# Side-chain replacements in a minibinder against a Streptomyces FeS cluster biogenesis protein

The target is an FeS cluster biogenesis domain-containing protein from Streptomyces, possibly a single domain of it: MTETLPADVALVLEAVLRKDDPVHLALRRQVPHIRVQGRCTCGCGTAYFDLDTHAVEPAPSGPGTVVAAEVLIFTEDGECPGEVLVFAQGGYLSSLEVCTWSDGTEVTLATAVRSLRPGCQPSCQVEASD

The starting design is a helical minibinder of 90 residues: SKKRRRMLINRFRKRLKVVKRRTRFDLEQKAKRTGGREPLTEADIADAVQLMFVLMRQAVALLGEDAAPKLEAMTMQSKAELREEKARLN

Predicted starting complex, target first:
Amino acid sequence: MTETLPADVALVLEAVLRKDDPVHLALRRQVPHIRVQGRCTCGCGTAYFDLDTHAVEPAPSGPGTVVAAEVLIFTEDGECPGEVLVFAQGGYLSSLEVCTWSDGTEVTLATAVRSLRPGCQPSCQVEASD
Amino acid sequence: SKKRRRMLINRFRKRLKVVKRRTRFDLEQKAKRTGGREPLTEADIADAVQLMFVLMRQAVALLGEDAAPKLEAMTMQSKAELREEKARLN
């Protein structure tokens, strides 16, 4: 477990937290303050976060856990085998989840980095949780 | 439309798995941190259960009301699985 935010996690968070609303603005400010508390054991690259809540203000997303950001991941042939989700708990970043729906194609954090790099356009067809 | 419908159902199924996965991690961390001195309670899974129902309602809005019984059954099963995991860690 690293104490600093891995570059792949940071890149994906920056790419998906792009809305001009108060929630994404506040969550983007939190990114320099988070660290990876743990990972999913499945190898997908899902990261669970911890942060010092005294160092930064919470987002106005409410007291519970919400999906603060979601983007679809597309392959070069146009299929959508999965998505990336950003969770916030009590207004604070809590996890970056990599979610594969397809039986034949695995989405990992590495897949997401390739698809969501600056200059790539994530899908905005999927509505964020409210 | 049938392909989209299947994709949305599978997305919801996998979102429930993700919520369970994060919650299991949180429960394990609490049990480790407290050394078993604090029993895990319904309060420890309440946020996760609430999120499952939020995600279910969003899935119903996308799929239509005729999907609600199936999505609710999936949600109730996931809630039951979390309660079993909580009990296992106690």
């Amino acid at each position: 477990m690293t104490e600093t935010l891995p570059a792949d996690v940071a890149l994906v968070l920056e790419a998906v937290l792009r809305k001009d609303d108060p929630v994404h603005l506040a969550l983007r400010r939190q990114v320099p303050h988070i660290r990876v508390q743990g990972r999913c054991t499945c190898g997908c690259g899902t990261a669970y976060f911890d942060l010092d809540t005294h160092a930064v203000e919470p987002a106005p997303s409410g007291p519970g856990t919400v999906v603060a950001a979601e983007v679809l991941i597309f392959t070069e042939d146009g299929e959508c085998p999965g998505e990336v989700l950003v969770f916030a708990q009590g207004g604070y970043l809590s996890s970056l989840e990599v979610c594969t729906w397809s039986d034949g194609t695995e989405v990992t954090l590495a897949t997401a980095v390739r698809s969501l790099r600056p200059g790539c356009q994530p899908s905005c067809q999927v509505e964020a949780s409210d | 439309s049938k392909k989209r419908r299947r994709m949305l159902i599978n997305r919801f199924r996998k979102r429930l798995k993700v919520v369970k996965r994060r919650t299991r991690f949180d429960l394990e961390q609490k049990a480790k941190r407290t050394g078993g001195r604090e029993p895990l309670t319904e309060a420890d899974i309440a946020d996760a259960v609430q999120l499952m129902f939020v995600l279910m309602r969003q899935a119903v809005a996308l799929l239509g009301e005729d999907a609600a019984p199936k999505l609710e059954a999936m949600t109730m099963q996931s809630k039951a699985e979390l309660r079993e995991e909580k009990a296992r860690l106690n």

The site is mostly a surface of β-strands, bordered by loops. It mixes acidic target residues (Glu70, Glu83, Glu97) with hydrophobic and aromatic ones (Tyr48, Leu85, Phe87). Helix 1 of the binder lies across this surface, running from the target's Trp101, in a loop, to its strand residues Gln37 and Gly38. Helix 2 sits alongside, near the target's Thr65 and Gln89.

All structures here are predicted, and each effect reflects how a model rates the interface, with nothing measured. Each design is made from, and compared with, the best one so far, called the baseline.

## 1. F25V

With F25V, in helix 1, the binder is far less likely to bind, by the model. Phe25 rests against the target's Gln37, Gly38 and Tyr48, where the glycine leaves room for a flat ring to approach the strand. Valine makes no lasting contact, presumably because it is too short. One turn away, the binder's Arg21 also loses its contact with target Cys40 and its hydrogen bonds to Thr46 and the Val98 backbone, suggesting that the ring helps seat this stretch of helix. Phe25 stays.

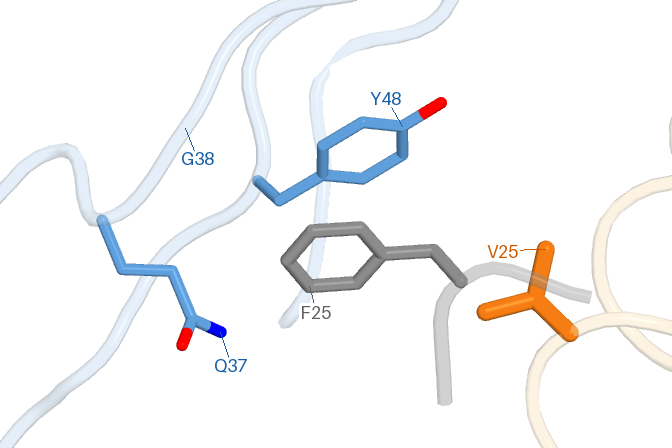
F25V beside target Gln37, Gly38 and Tyr48, with the old side chain in gray, the new one in orange and target residues in blue. Dashes in these pictures mark polar contacts in a single prediction; only those that persist from model to model count as bonds in the text.

## 2. K14Q and R22V

Together, the helix 1 replacements K14Q and R22V are expected to reduce affinity. Gln14 keeps the lysine's contact with target Trp101 and adds Cys99. Arg22 lies against target Tyr48 and Ser94 and hydrogen bonds to the Ser94 backbone, whereas Val22 touches Phe87 and Glu97 instead.

Elsewhere, binder Met7 picks up target Val126, but Arg21 lets go of target Cys40 and Thr46, and Asp47 loses its hydrogen bond to target Gln89. Losing the arginine's reach is a plausible cause, though the two replacements cannot be separated. Neither is kept.

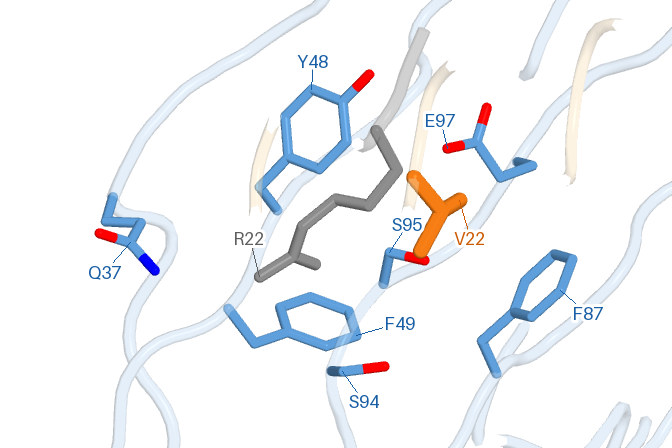
R22V among target residues including Tyr48, Phe87, Ser94 and Glu97.

## 3. M7T and Q58L

The modelled interface deteriorates when M7T in helix 1 is paired with Q58L in helix 2. Met7 leans on the target's Trp101 and Gln58 on its Ser129, and neither new side chain holds a steady contact. A new hydrogen bond from binder Arg22 to target Ser94 apparently does not compensate. Either loss could be responsible, and the baseline is unchanged.

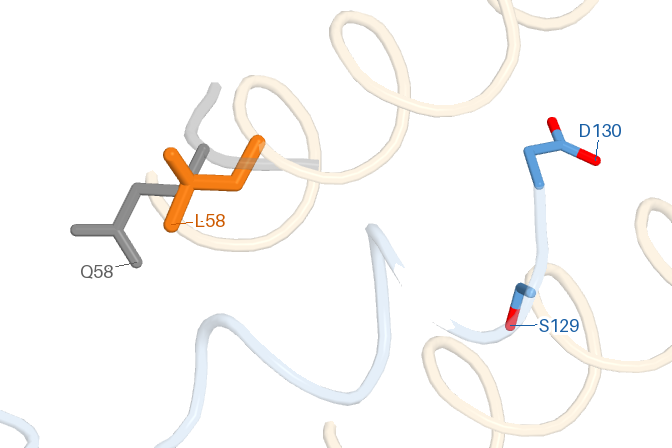
Q58L next to target Ser129 and Asp130.

## 4. L55Y

L55Y, in helix 2, lowers the predicted affinity. Leu55 only grazes the target's Val67, while the tyrosine reaches Glu70 and hydrogen bonds to it. However, binder Arg15 comes away from target Leu85, and binder Arg21 from Cys40 and the Val98 backbone. The larger ring may shift the binder, buying a local hydrogen bond at the expense of helix 1. Leucine is retained.

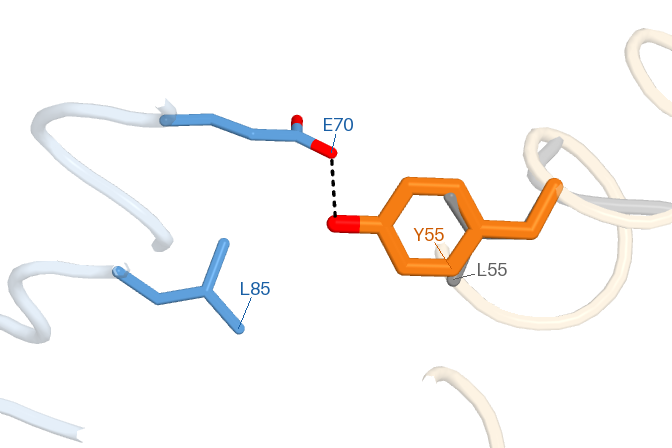
L55Y with target Glu70 and Leu85, the old binder superimposed on the new pose.

## 5. R15F

By the model, R15F in helix 1 makes binding far less likely. Arg15 forms salt bridges with the target's Glu70 and Glu83 and lies against Leu85. With phenylalanine, the model cannot place the binder reliably, so there are no new contacts to interpret. The likely problem is that a nonpolar ring leaves these neighbouring carboxylates without their positive partner. The replacement is dropped.

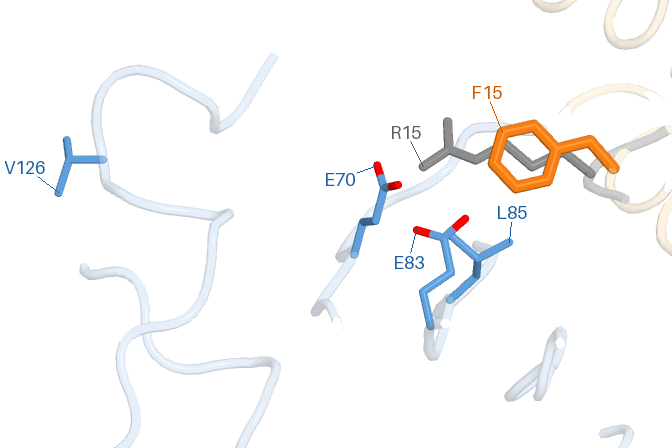
R15F with target Glu70, Glu83, Leu85 and Val126.

## 6. R37K

R37K leaves the expected affinity about the same. The position is in a binder loop, where neither arginine nor lysine engages the target consistently, and the charge is conserved. The hydrogen bond from binder Asp47 to target Gln89 disappears at no evident cost. The baseline keeps Arg37.

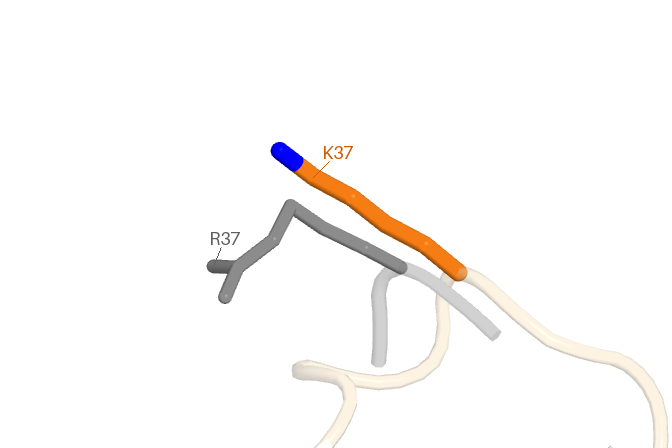
R37K, with no target residue near enough to be drawn.

## 7. M7I

After M7I, the modelled interface is about as good as before. Isoleucine only brushes the target's Trp101, against which methionine sits more fully. Meanwhile the binder's Leu8 gains a contact with target Val126, which may offset this, and its Asp47 again loses the bond to target Gln89. Met7 stays.

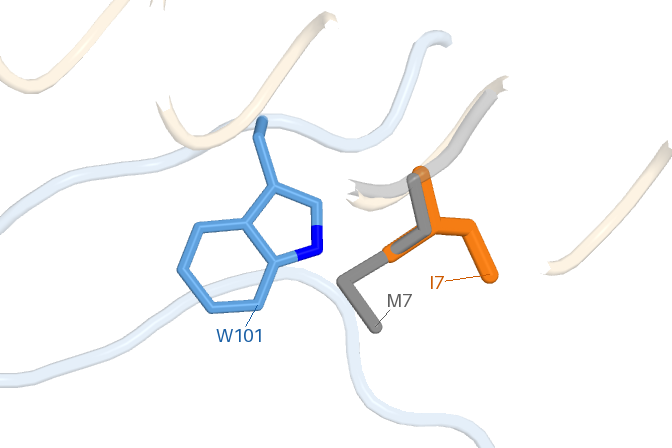
M7I beside target Trp101.

## 8. D47N

D47N, in helix 2, is expected to reduce affinity. Aspartate hydrogen bonds to the target's Gln89, while the similarly sized but neutral asparagine merely skims Gly64, Thr65 and Gln89. The lost bond is an incomplete explanation, since designs 6 and 7 lose it without penalty. The charge itself may matter, but the contacts do not settle this. Asp47 is retained.

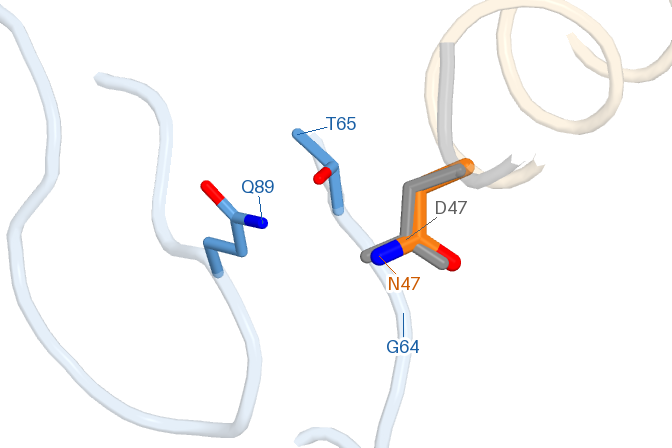
D47N near target Gly64, Thr65 and Gln89.

## 9. F25W

The modelled interface improves with F25W. Tryptophan meets the same target residues as phenylalanine, Gln37, Gly38 and Tyr48, and the gain comes despite loss of the bond between binder Asp47 and target Gln89. The broader indole probably covers this patch more completely, which fits the order of valine, then phenylalanine, then tryptophan. This design becomes the baseline.

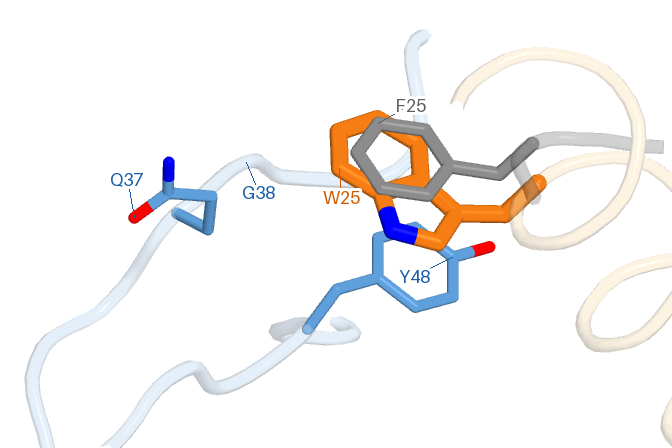
F25W against target Gln37, Gly38 and Tyr48.

## 10. K14A

K14A is expected to enhance affinity. In the baseline, Lys14 touches the target's Trp101 and hydrogen bonds to the Thr100 backbone. Alanine keeps only the Trp101 contact, and binder Asn10 also gives up its hydrogen bond to the Trp101 backbone. The contacts alone therefore do not explain the gain. Alanine favors a helix and avoids confining a long charged chain against the target, and either effect might outweigh those bonds. Ala14 is carried forward with Trp25.

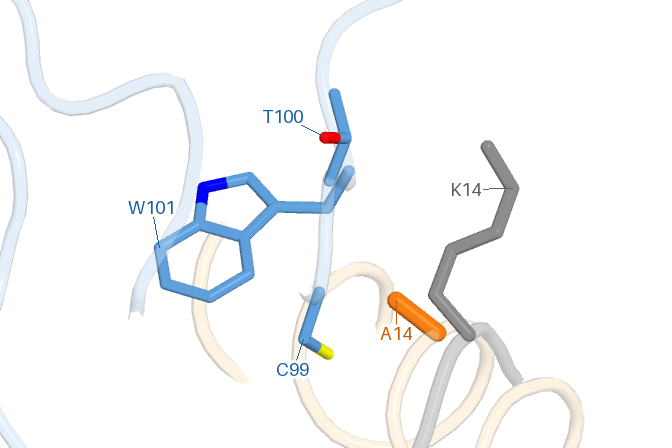
K14A beside target Cys99, Thr100 and Trp101.

## 11. M7F

With M7F, the binder is about as likely to bind as the baseline, by the model. Phenylalanine takes over methionine's contact with target Trp101, so either hydrophobic group seems to serve. Binder Arg11, which in this baseline forms salt bridges with target Glu70 and Glu83, trades them for a simple contact with Glu83. The replacement is not adopted.

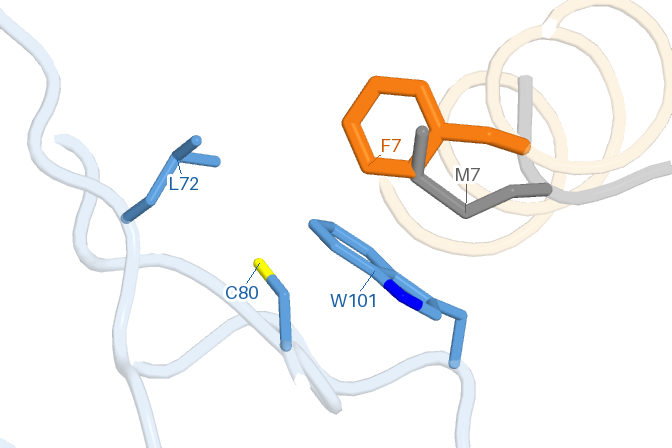
M7F with target Leu72, Cys80 and Trp101.

## 12. R11W and A14Y

Combining R11W and A14Y in helix 1 makes the modelled interface deteriorate. Trp11 keeps the contact with target Trp101, reaches Pro122 and hydrogen bonds to Glu83, but cannot form arginine's salt bridges. Tyr14 touches target Thr100 as well as Trp101. Further along, binder Arg22 gains a hydrogen bond to target Gln89, while Arg15 slips off target Leu85.

Less positive charge beside the acidic patch could be to blame, as could crowding by the new rings. Neither replacement is tested alone, and both are discarded.

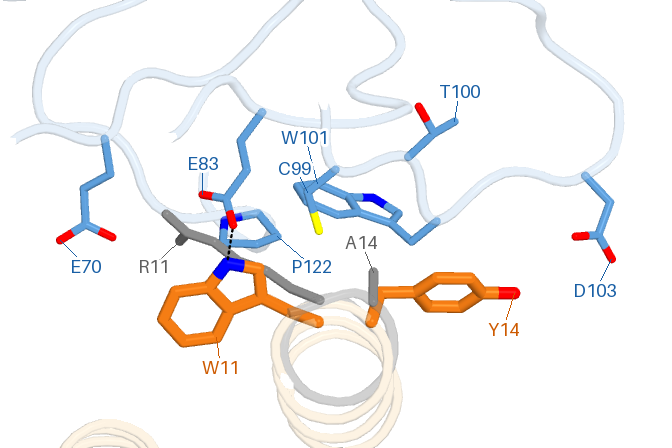
R11W and A14Y among target residues including Glu70, Glu83, Thr100, Trp101 and Pro122.

## 13. M7F and T75V

Predicted affinity hardly moves when M7F is combined with T75V. As in design 11, Phe7 sits against target Trp101, and binder Arg11 exchanges its salt bridges for a contact with target Glu83. Position 75, in helix 3, has no persistent contact with the target as either threonine or valine, and appears to add nothing. The baseline stands.

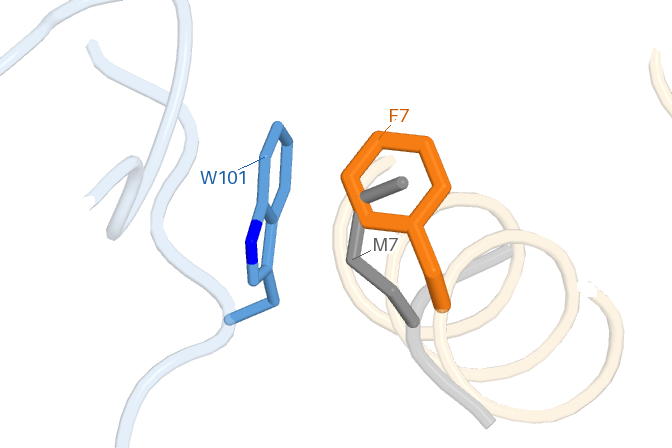
M7F next to target Trp101.

## 14. A48L and Q50R

The pair A48L and Q50R, in helix 2, makes the design more likely to bind, by the model. Neither original residue engages the target steadily. Now Leu48 rests on the target's Thr65 and Arg50 hydrogen bonds to that residue's backbone, so the longer side chains seem to close a gap.

Helix 1 gains too: Arg4 meets target Ser129, and Arg22 contacts target Tyr48 and hydrogen bonds to Gln89. The credit cannot be divided between the replacements, and both enter the baseline.

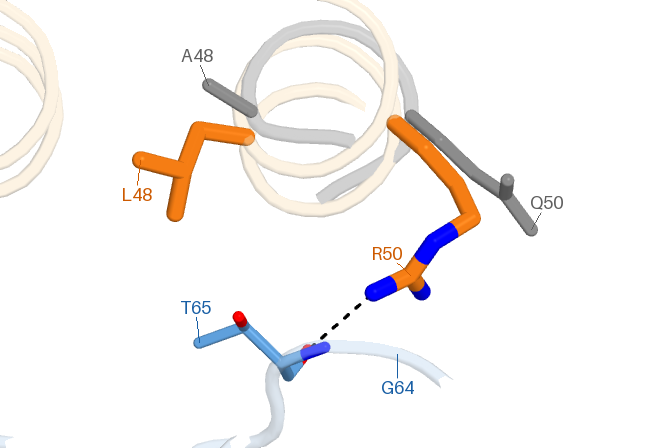
A48L and Q50R beside target Gly64 and Thr65.

## 15. K3N

K3N has no appreciable effect on expected affinity. At the start of helix 1, neither lysine nor asparagine holds on to the target. The neighbouring Arg4 loses its contact with target Ser129, which suggests that this contact contributes little. Lys3 remains.

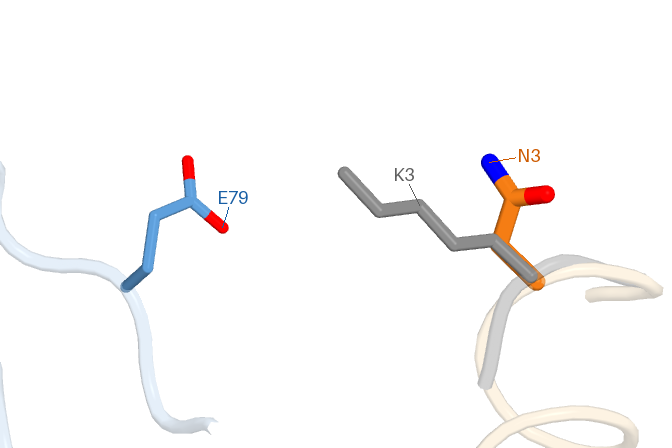
K3N with target Glu79.

## 16. A14G

The modelled interface holds roughly level with A14G. Alanine's methyl group touches target Trp101, whereas glycine only comes lightly against Cys99 and Thr100. Binder Asn10 now contacts Trp101, perhaps compensating. Binder Arg11 swaps its salt bridges for a contact with target Glu83, and Arg4 leaves target Ser129. Smallness may matter more at position 14 than the methyl contact does. Ala14 is kept.

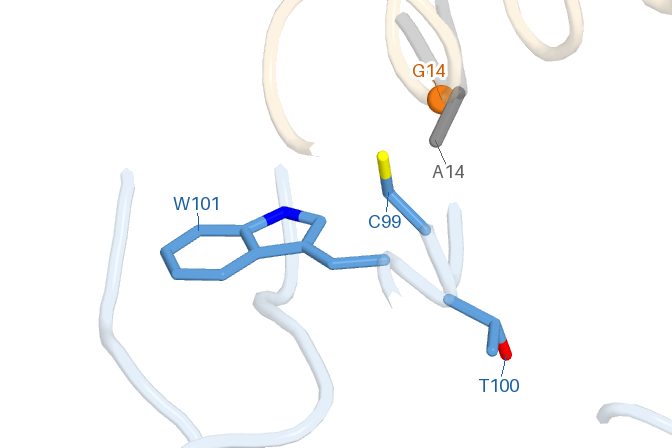
A14G near target Cys99, Thr100 and Trp101.

## The best design

Design 14 ranks highest, carrying K14A, F25W, A48L and Q50R. By the model it is far more likely to bind than the starting design, and its interface is predicted with confidence.

Its sequence is: SKKRRRMLINRFRARLKVVKRRTRWDLEQKAKRTGGREPLTEADIADLVRLMFVLMRQAVALLGEDAAPKLEAMTMQSKAELREEKARLN

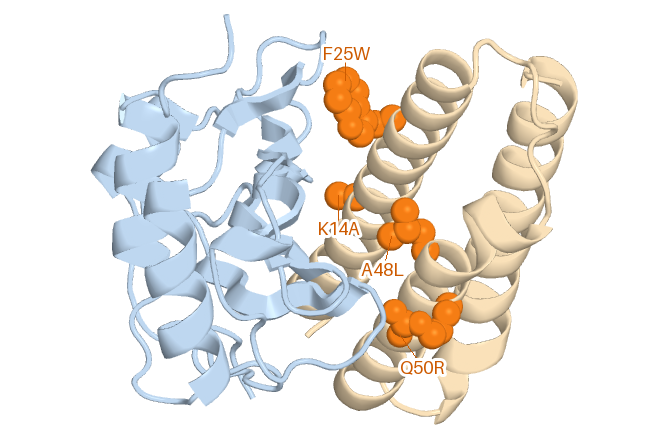
The whole final complex, with the target in pale blue, the binder in pale orange and the side chains that differ from the start as orange spheres.

## What this target wants from a binder

The predictions favor a helix 1 that offers arginines to the target's acidic strands and a large aromatic ring to its Gln37, Gly38 and Tyr48 patch. Binder positions 15 and 25 give the clearest evidence: arginine at 15, paired with target Glu70 and Glu83, and tryptophan at 25. Beside target Trp101, they favor a small residue at binder position 14 and accept methionine, isoleucine or phenylalanine at 7.

Arg11 and Arg22 extend the binder's polar network, although each is replaced only alongside another residue, and the salt bridges of Arg11 can lapse without a predicted penalty. Binder Val18, on target Phe87, Glu97 and Cys99, and Arg21, paired with target Glu97, look central but are never varied. On helix 2, the model prefers Asp47 with the Leu48 and Arg50 pair around target Thr65, while Leu51 covers target Phe87.

The predictions argue against a small side chain at binder position 25, a nonpolar ring at 15, asparagine at 47, tyrosine at 55, and bulky aromatics at 11 and 14 together. They also suggest that an extra hydrogen bond is worth little if it unsettles the contacts of helix 1.